User: Which surface of the target does this minibinder cover? The target is a DNA-binding response regulator from Cyanophyceae, possibly just one domain of it.

Target sequence: MKSNKTQQEFYCRDLRSNQYPFHLSHREQEVLKLLVEGHSNSEMATLLHLSVSTIKTYIRSLMNKFAVEHRIQIAVFAVRHQMVE

Starting binder sequence: PISDEDFKRLYREAVELVLNSGNEKLFGYLFDFLDALKDGDEEEAREEIRKLAEEAKKLGKDPELVKAIEGFKPDPDKPDEETVEFVRLILAAQ

Co-folded model of the target and the binder:
Amino acid sequence: MKSNKTQQEFYCRDLRSNQYPFHLSHREQEVLKLLVEGHSNSEMATLLHLSVSTIKTYIRSLMNKFAVEHRIQIAVFAVRHQMVE
Amino acid sequence: PISDEDFKRLYREAVELVLNSGNEKLFGYLFDFLDALKDGDEEEAREEIRKLAEEAKKLGKDPELVKAIEGFKPDPDKPDEETVEFVRLILAAQ
Repeated sequence: MKSNKTQQEFYCRDLRSNQYPFHLSHREQEVLKLLVEGHSNSEMATLLHLSVSTIKTYIRSLMNKFAVEHRIQIAVFAVRHQMVE
Repeated sequence: PISDEDFKRLYREAVELVLNSGNEKLFGYLFDFLDALKDGDEEEAREEIRKLAEEAKKLGKDPELVKAIEGFKPDPDKPDEETVEFVRLILAAQ
């Protein structure tokens, strides 16, 4: 097997989701992108054609998967681990 | 209350502050409060403001800041300016 240093540091490949003990569903990925962009819960609900209650459920799922307590920590986690942009 | 554009701008500012060692709990309660206001969930908004004030107390923040948090009552008839100013006060207090 070749060295995997480049895979550990780059984020343009799909391996990022495989490096964590969890998988993000399609809806969770959509919510994550909008959350990092700074959309409020009500705006995300409108954009995804979901209720605010449903958005809150996805945000709670992300908080549990990232082991954080607040939505802003979801965004910080995603940026620190290069899961977005 | 706060416009989507102001929410996004302030949120991105808060994220940058946290990345540079800003207070995650303080800003977490702040943005949970703003979301509750935008949702029209007055009960949750009041709970988040109490948590925000408590966190500021635990951090030893200026008592005048704690009073401003405890007394903040966004008025639906007032411009979003008061809410933006409140958020900036909290961001500056990190």

Reply: It covers the target's Gly38–Ser40 loop and the stretch from His70 to Arg80, with charged Glu43 and Lys56 nearby, mainly through its first two helices. All structures and binding outcomes here are computational estimates, not measurements.

User: What happens if binder aspartate 4 goes to lysine and phenylalanine 7 to glutamine?

Reply: Asp4 lies against the target's like-charged Glu43, and Phe7 covers its Gly38, His39 and Ser40. The candidate is predicted to bind far worse. Lys4 forms a salt bridge with Glu43, but Gln7 finds no lasting contact and binder Lys8 loses its partners. Uncovering the loop may outweigh the improved charge pairing.

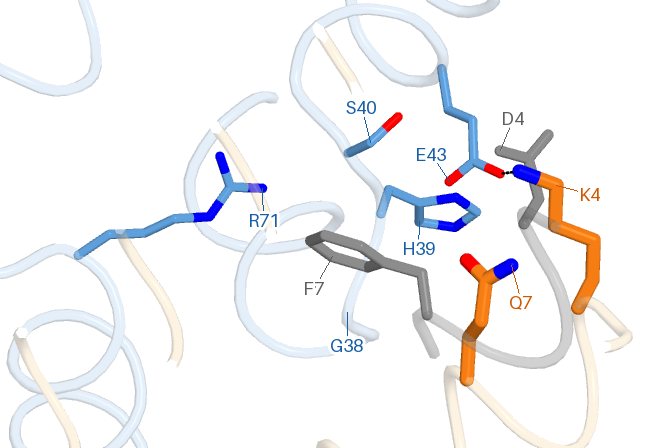
Aspartate 4 to lysine and phenylalanine 7 to glutamine, with old side chains gray, new ones orange and target residues, including Gly38, Ser40 and Glu43, blue. Dashes in these pictures mark polar contacts in a single prediction; only those that persist from model to model count as bonds in the text.

User: And phenylalanine 7 to valine with lysine 8 to phenylalanine?

Reply: Binder Lys8 shares target Gly38 and His39 with Phe7 and pairs with Glu43. Computed binding goes down sharply. The model cannot place the binder reliably, so neither mutation can be singled out.

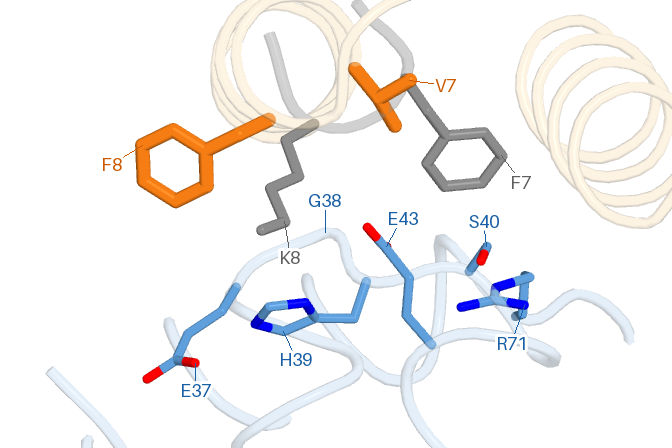
Phenylalanine 7 to valine and lysine 8 to phenylalanine, near target Gly38, His39 and Glu43.

User: What about tyrosine 11 to arginine and aspartate 32 to tyrosine?

Reply: Binder Tyr11 nestles among target Gly38, Arg71, Ile72 and Ala75, hydrogen-bonding to the Arg71 backbone, while Asp32 grazes His70 and Arg71. This pair scores far below the start, with no dependable docking arrangement. A positive charge may suit that largely nonpolar pocket poorly, though Tyr32 could also be responsible.

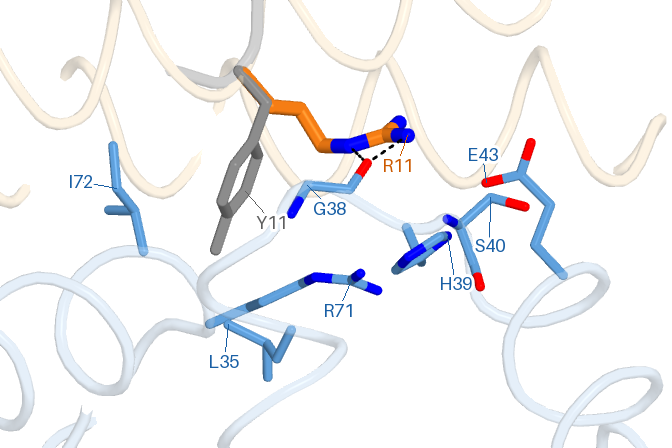
Tyrosine 11 to arginine, near target Gly38, Arg71 and Ile72.

User: How do arginine 12 to glutamate and glutamate 24 to proline fare?

Reply: Binder Arg12 brushes target Glu37, and Glu24, in a loop, hydrogen-bonds to Gln73 and forms a salt bridge with Arg80. The candidate is predicted to bind better and becomes the running best. Glu12 stays peripheral, while Pro24 rests on Gln73 without either polar bond. Proline may stiffen the loop helpfully, though its effect is not isolated.

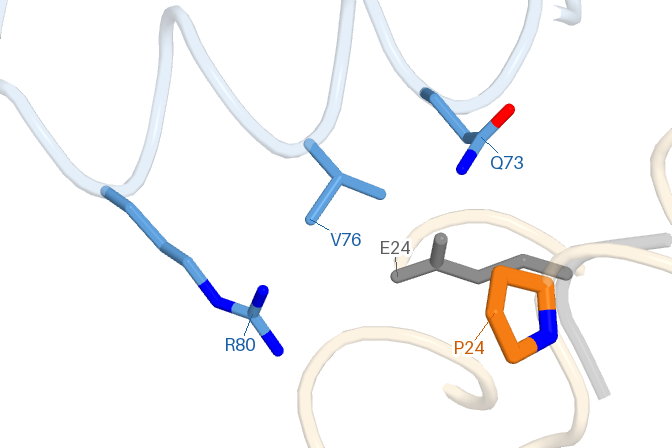
Glutamate 24 to proline, near target Gln73, Val76 and Arg80.

User: Then proline 24 to leucine?

Reply: The binder's proline leans on target Gln73. Replacing it is predicted to be very damaging. Leucine reaches Gln73 too, which suggests that proline's backbone constraint matters more than that contact.

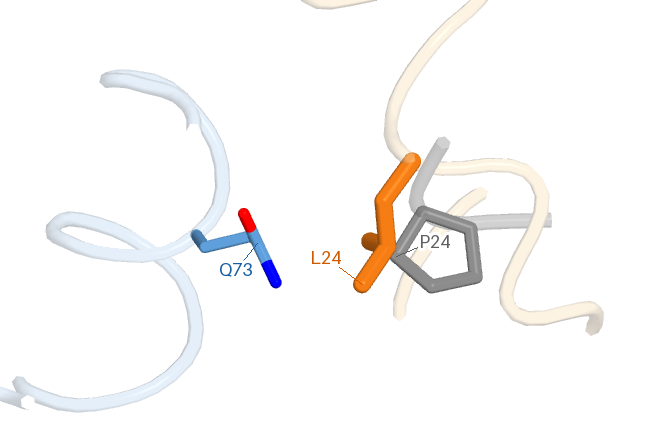
Proline 24 to leucine, beside target Gln73.

User: What does phenylalanine 7 to tryptophan do?

Reply: Binder Phe7 spans target Gly38, His39 and Ser40. With tryptophan, the design is much less likely to bind, by the model. Only the Ser40 contact survives, so the larger ring probably fits this loop poorly.

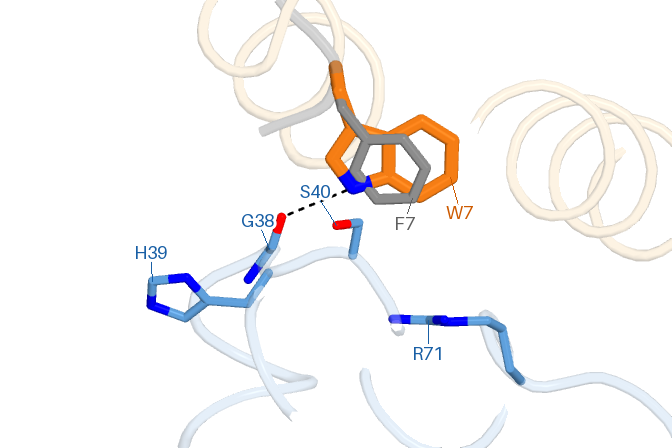
Phenylalanine 7 to tryptophan, beside target Gly38, His39 and Ser40.

User: And tyrosine 11 to phenylalanine?

Reply: In the running best, Tyr11 touches target Leu35, Gly38, Arg71, Ile72 and Ala75. Computed binding goes up, and Phe11 is carried forward. It keeps Gly38, Ile72 and Ala75, and binder Val18 gains Ile72. The pocket seems to favor a ring without a hydroxyl, which is costly to remove from water.

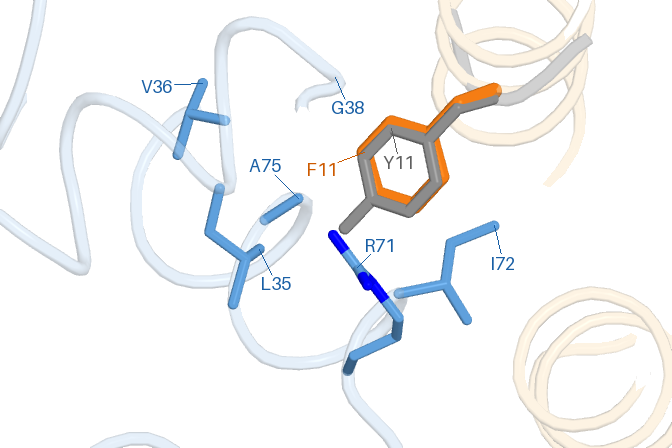
Tyrosine 11 to phenylalanine, among target Leu35, Gly38, Ile72 and Ala75.

User: What about lysine 8 to valine with valine 18 to isoleucine?

Reply: Binder Lys8 meets target Gly38, His39 and Glu43, and Val18 sits on Ile72 and Val76. The pair scores well below the running best. Ile18 keeps both partners, whereas Val8 hardly reaches the target. Lost reach, valine's weaker taste for helices or crowding at position 18 could each contribute.

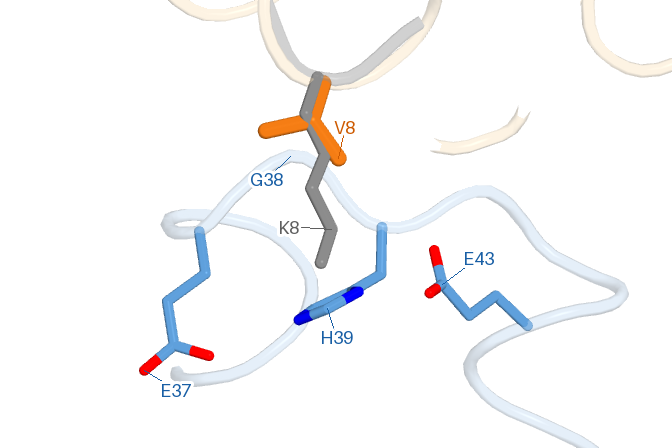
Lysine 8 to valine, near target Gly38, His39 and Glu43.

User: Suppose aspartate 4 goes to lysine and aspartate 35 to glutamine?

Reply: Binder Asp4 neighbors target Glu43, while Asp35 hydrogen-bonds to the Asn41 backbone and forms a salt bridge with Arg71. The candidate is predicted to bind worse. Lys4 touches Glu43 without a salt bridge, and Gln35 hydrogen-bonds to both old partners. Binder Phe7 loses Ser40 and Val18 loses Ile72, perhaps reflecting disturbed packing.

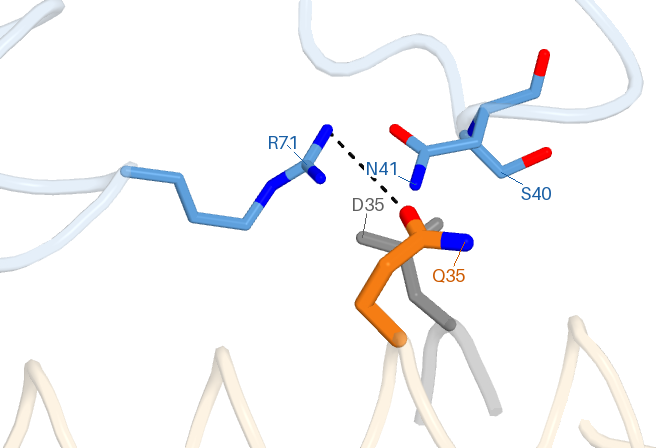
Aspartate 35 to glutamine, near target Ser40, Asn41 and Arg71.

User: And alanine 14 to glycine with aspartate 35 to alanine?

Reply: Binder Ala14 skims target Ile72, and Asp35 has those bonds to Asn41 and Arg71. Together the mutations are predicted to be advantageous, giving a new running best. Gly14 stays marginal and Ala35 simply rests against Arg71. Binder Phe31 now meets Ile72, Asp32 hydrogen-bonds to His70, and the Pro24 backbone bonds to Gln73. Smaller side chains may let the helices settle closer.

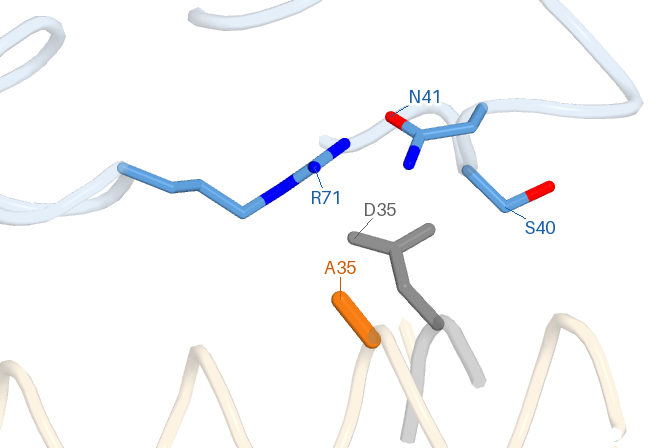
Aspartate 35 to alanine, near target Ser40, Asn41 and Arg71.

User: What follows from glycine 28 to asparagine and aspartate 32 to lysine?

Reply: Binder Gly28 lies just off target His70 and Ile72, and Asp32 hydrogen-bonds to His70 and the Arg71 backbone. Computed binding drops steeply, and no convincing complex emerges. Lysine cannot accept hydrogen bonds as aspartate does, and there may be little room at position 28.

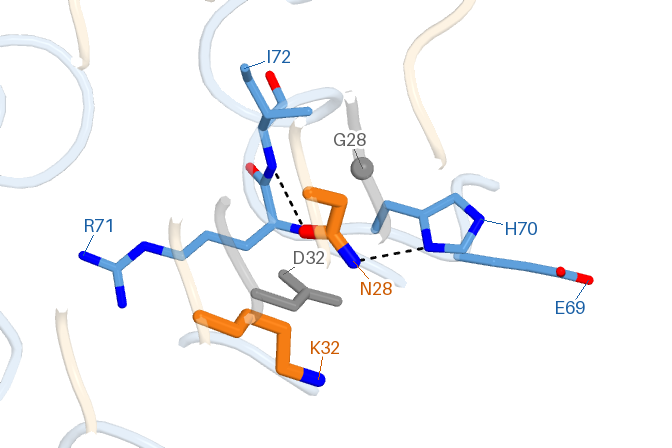
Glycine 28 to asparagine and aspartate 32 to lysine, near target His70, Arg71 and Ile72.

User: How about leucine 91 to phenylalanine?

Reply: Leu91, in the binder's last helix, has no stable contact with the target. The mutation is predicted to be tolerated, with little change, and is not kept. Phenylalanine is likewise away from the interface.

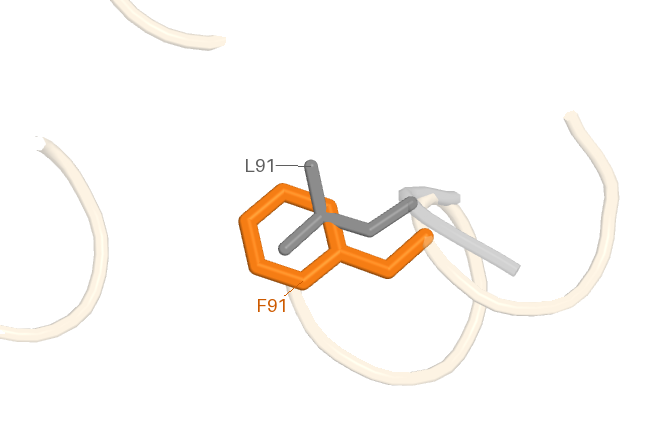
Leucine 91 to phenylalanine, with no target residue close enough to draw.

User: And phenylalanine 27 to methionine with glycine 28 to lysine?

Reply: Both binder residues graze target Ile72, and Gly28 also His70. This candidate is far less likely to bind, by the model, which finds no trustworthy placement. Crowding at position 28 is again plausible, but Met27 cannot be excluded.

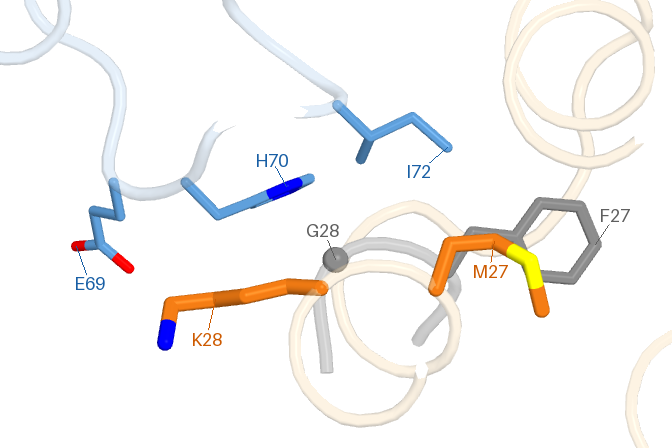
Phenylalanine 27 to methionine and glycine 28 to lysine, near target Glu69, His70 and Ile72.

User: What about glutamate 12 to arginine, lysine 25 to glutamate, phenylalanine 27 to leucine and lysine 38 to methionine together?

Reply: Binder Glu12 lightly touches target Glu37, Lys25 brushes His70 and Gln73, Phe27 skims Ile72, and Lys38 lies on Ser40. The combination scores above the running best and replaces it. The restored Arg12 hydrogen-bonds to the Glu37 backbone, Glu25 makes no steady contact, Leu27 remains marginal, and Met38 keeps Ser40. Binder Asp4 also gains a hydrogen bond to Ser40. The added bonds may help, but no single mutation can take the credit.

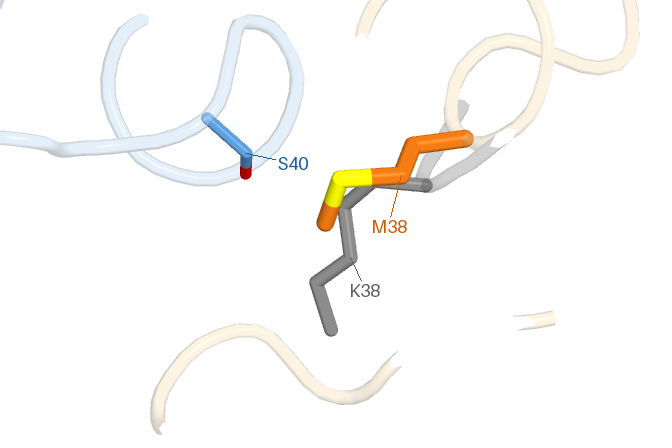
Lysine 38 to methionine, beside target Ser40.

User: Does asparagine 20 to serine change anything?

Reply: Binder Asn20 has no persistent target partner. Computed binding stays about level, and the running best stands. Serine has no partner either, which probably explains the indifference.

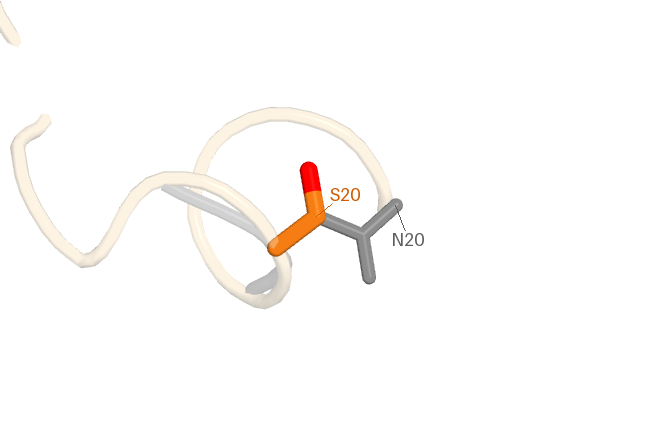
Asparagine 20 to serine, with no target residue near enough to show.

User: And phenylalanine 11 to asparagine with leucine 27 to tyrosine?

Reply: Binder Phe11 now fills the pocket of target Leu35, Gly38, Arg71, Ile72 and Ala75, while Leu27 just brushes Ile72. The candidate is predicted to bind much worse. Asn11 and Tyr27 each only graze Ile72. The vacated pocket is the likelier cause, though the mutations are not separated.

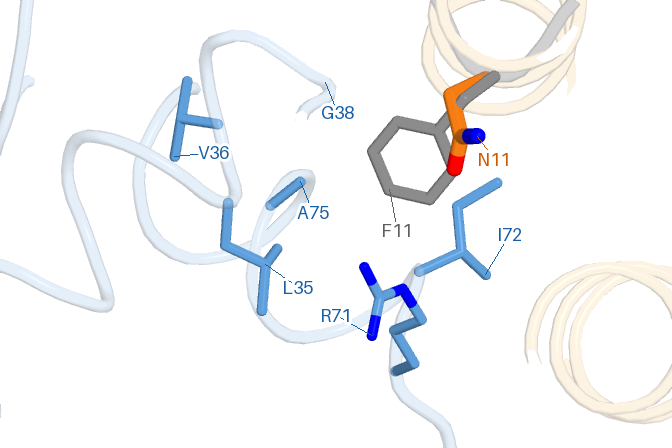
Phenylalanine 11 to asparagine, among target Leu35, Gly38, Ile72 and Ala75.

User: What of phenylalanine 11 to isoleucine, glycine 28 to aspartate, aspartate 32 to tryptophan and glutamate 44 to glutamine?

Reply: Binder Phe11 occupies that pocket, Gly28 borders target His70 and Ile72, Asp32 bonds to His70 and Arg71, and Glu44 is at the fringe of Lys56. The set is predicted to be severely damaging. With no reliable complex and so many changes, the cause cannot be assigned.

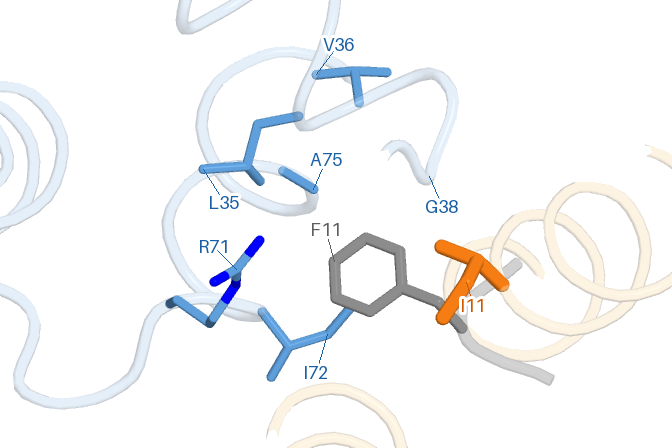
Phenylalanine 11 to isoleucine, near target Leu35, Gly38, Ile72 and Ala75.

User: And aspartate 32 to tryptophan alone?

Reply: Binder Asp32 hydrogen-bonds to target His70 and the Arg71 backbone. On its own, the mutation scores far below the running best. Trp32 keeps a bond to His70 and reaches Met63, but the backbone bond disappears and binder Phe11 loses Arg71. A small hydrogen-bond acceptor seems to suit this spot, consistent with the candidates carrying tyrosine or lysine here.

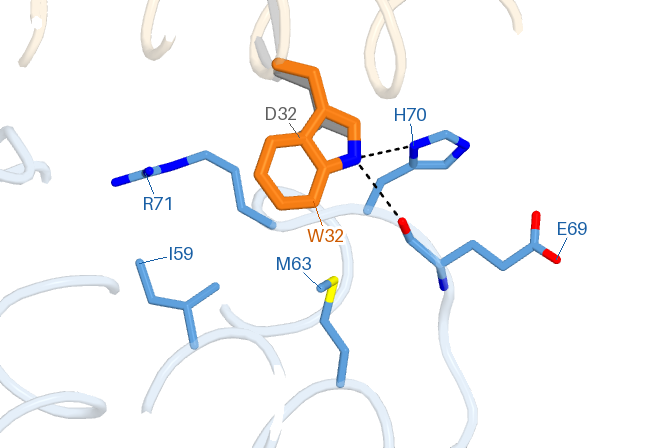
Aspartate 32 to tryptophan, near target Met63, His70 and Arg71.

User: What does lysine 8 to glutamate do?

Reply: Binder Lys8 rests on target Gly38 and His39. Predicted binding is essentially unchanged, so lysine stays. Glu8 keeps Gly38, although binder Arg12 loses its bond to Glu37. Side-chain length or helix preference may matter more here than charge.

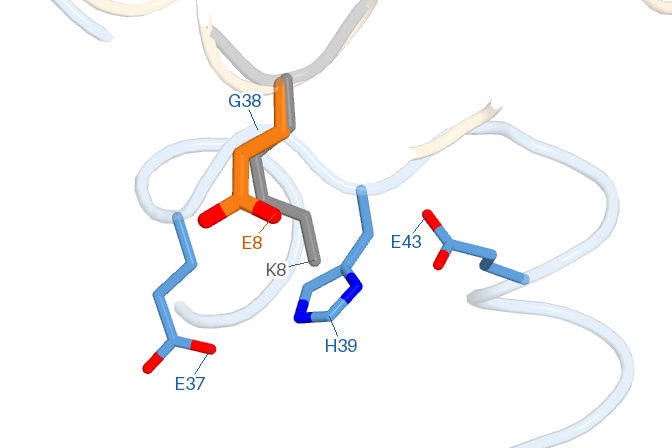
Lysine 8 to glutamate, near target Glu37, Gly38, His39 and Glu43.

User: Which design is best overall?

Reply: It is the candidate that introduced Met38, which is predicted to bind far better than the start and has a confidently modelled interface. It differs from the start by Phe11, Gly14, Pro24, Glu25, Leu27, Ala35 and Met38.

Final binder sequence: PISDEDFKRLFREGVELVLNSGNPELLGYLFDFLAALMDGDEEEAREEIRKLAEEAKKLGKDPELVKAIEGFKPDPDKPDEETVEFVRLILAAQ

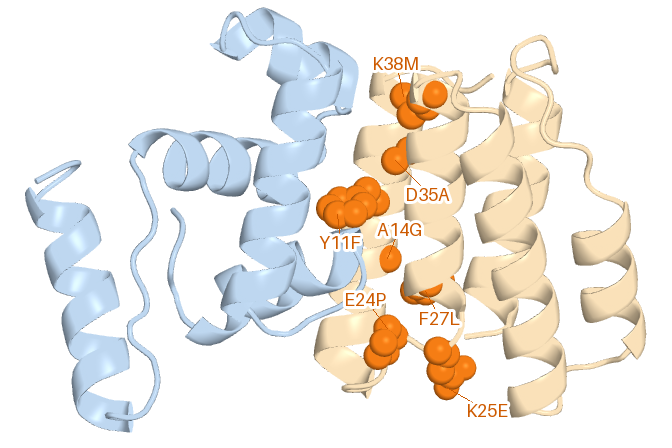
The whole final complex, with the target pale blue, the binder pale orange and side chains that differ from the start as orange spheres.

User: So what does this target want from a binder?

Reply: The predictions favor a nonpolar core, with binder Phe11 in the pocket around target Gly38, Ile72 and Ala75. Binder Val15, Val18, Leu19 and Phe31 extend that cover across target Ile72, Val76, Val79 and Arg80. Alongside, they favor a small acceptor, binder Asp32, facing target His70 and the Arg71 backbone. At the rim, binder Asp39 and Asp41 pair with target Lys56, though neither is varied.

Elsewhere on the binder, proline is preferred to leucine at 24. So is phenylalanine to tryptophan at 7, although Phe7 is not among the final model's steady contacts. Small residues at 14, 28 and 35, and a long one at 8, look suitable, mostly on evidence from combined mutations.

The predictions argue against bulk at 32 and, less certainly, against any side chain at 28 or a polar replacement for the ring at 11. A salt bridge alone is a poor guide, since candidates here lose one and rise in computed binding, or gain one and fall.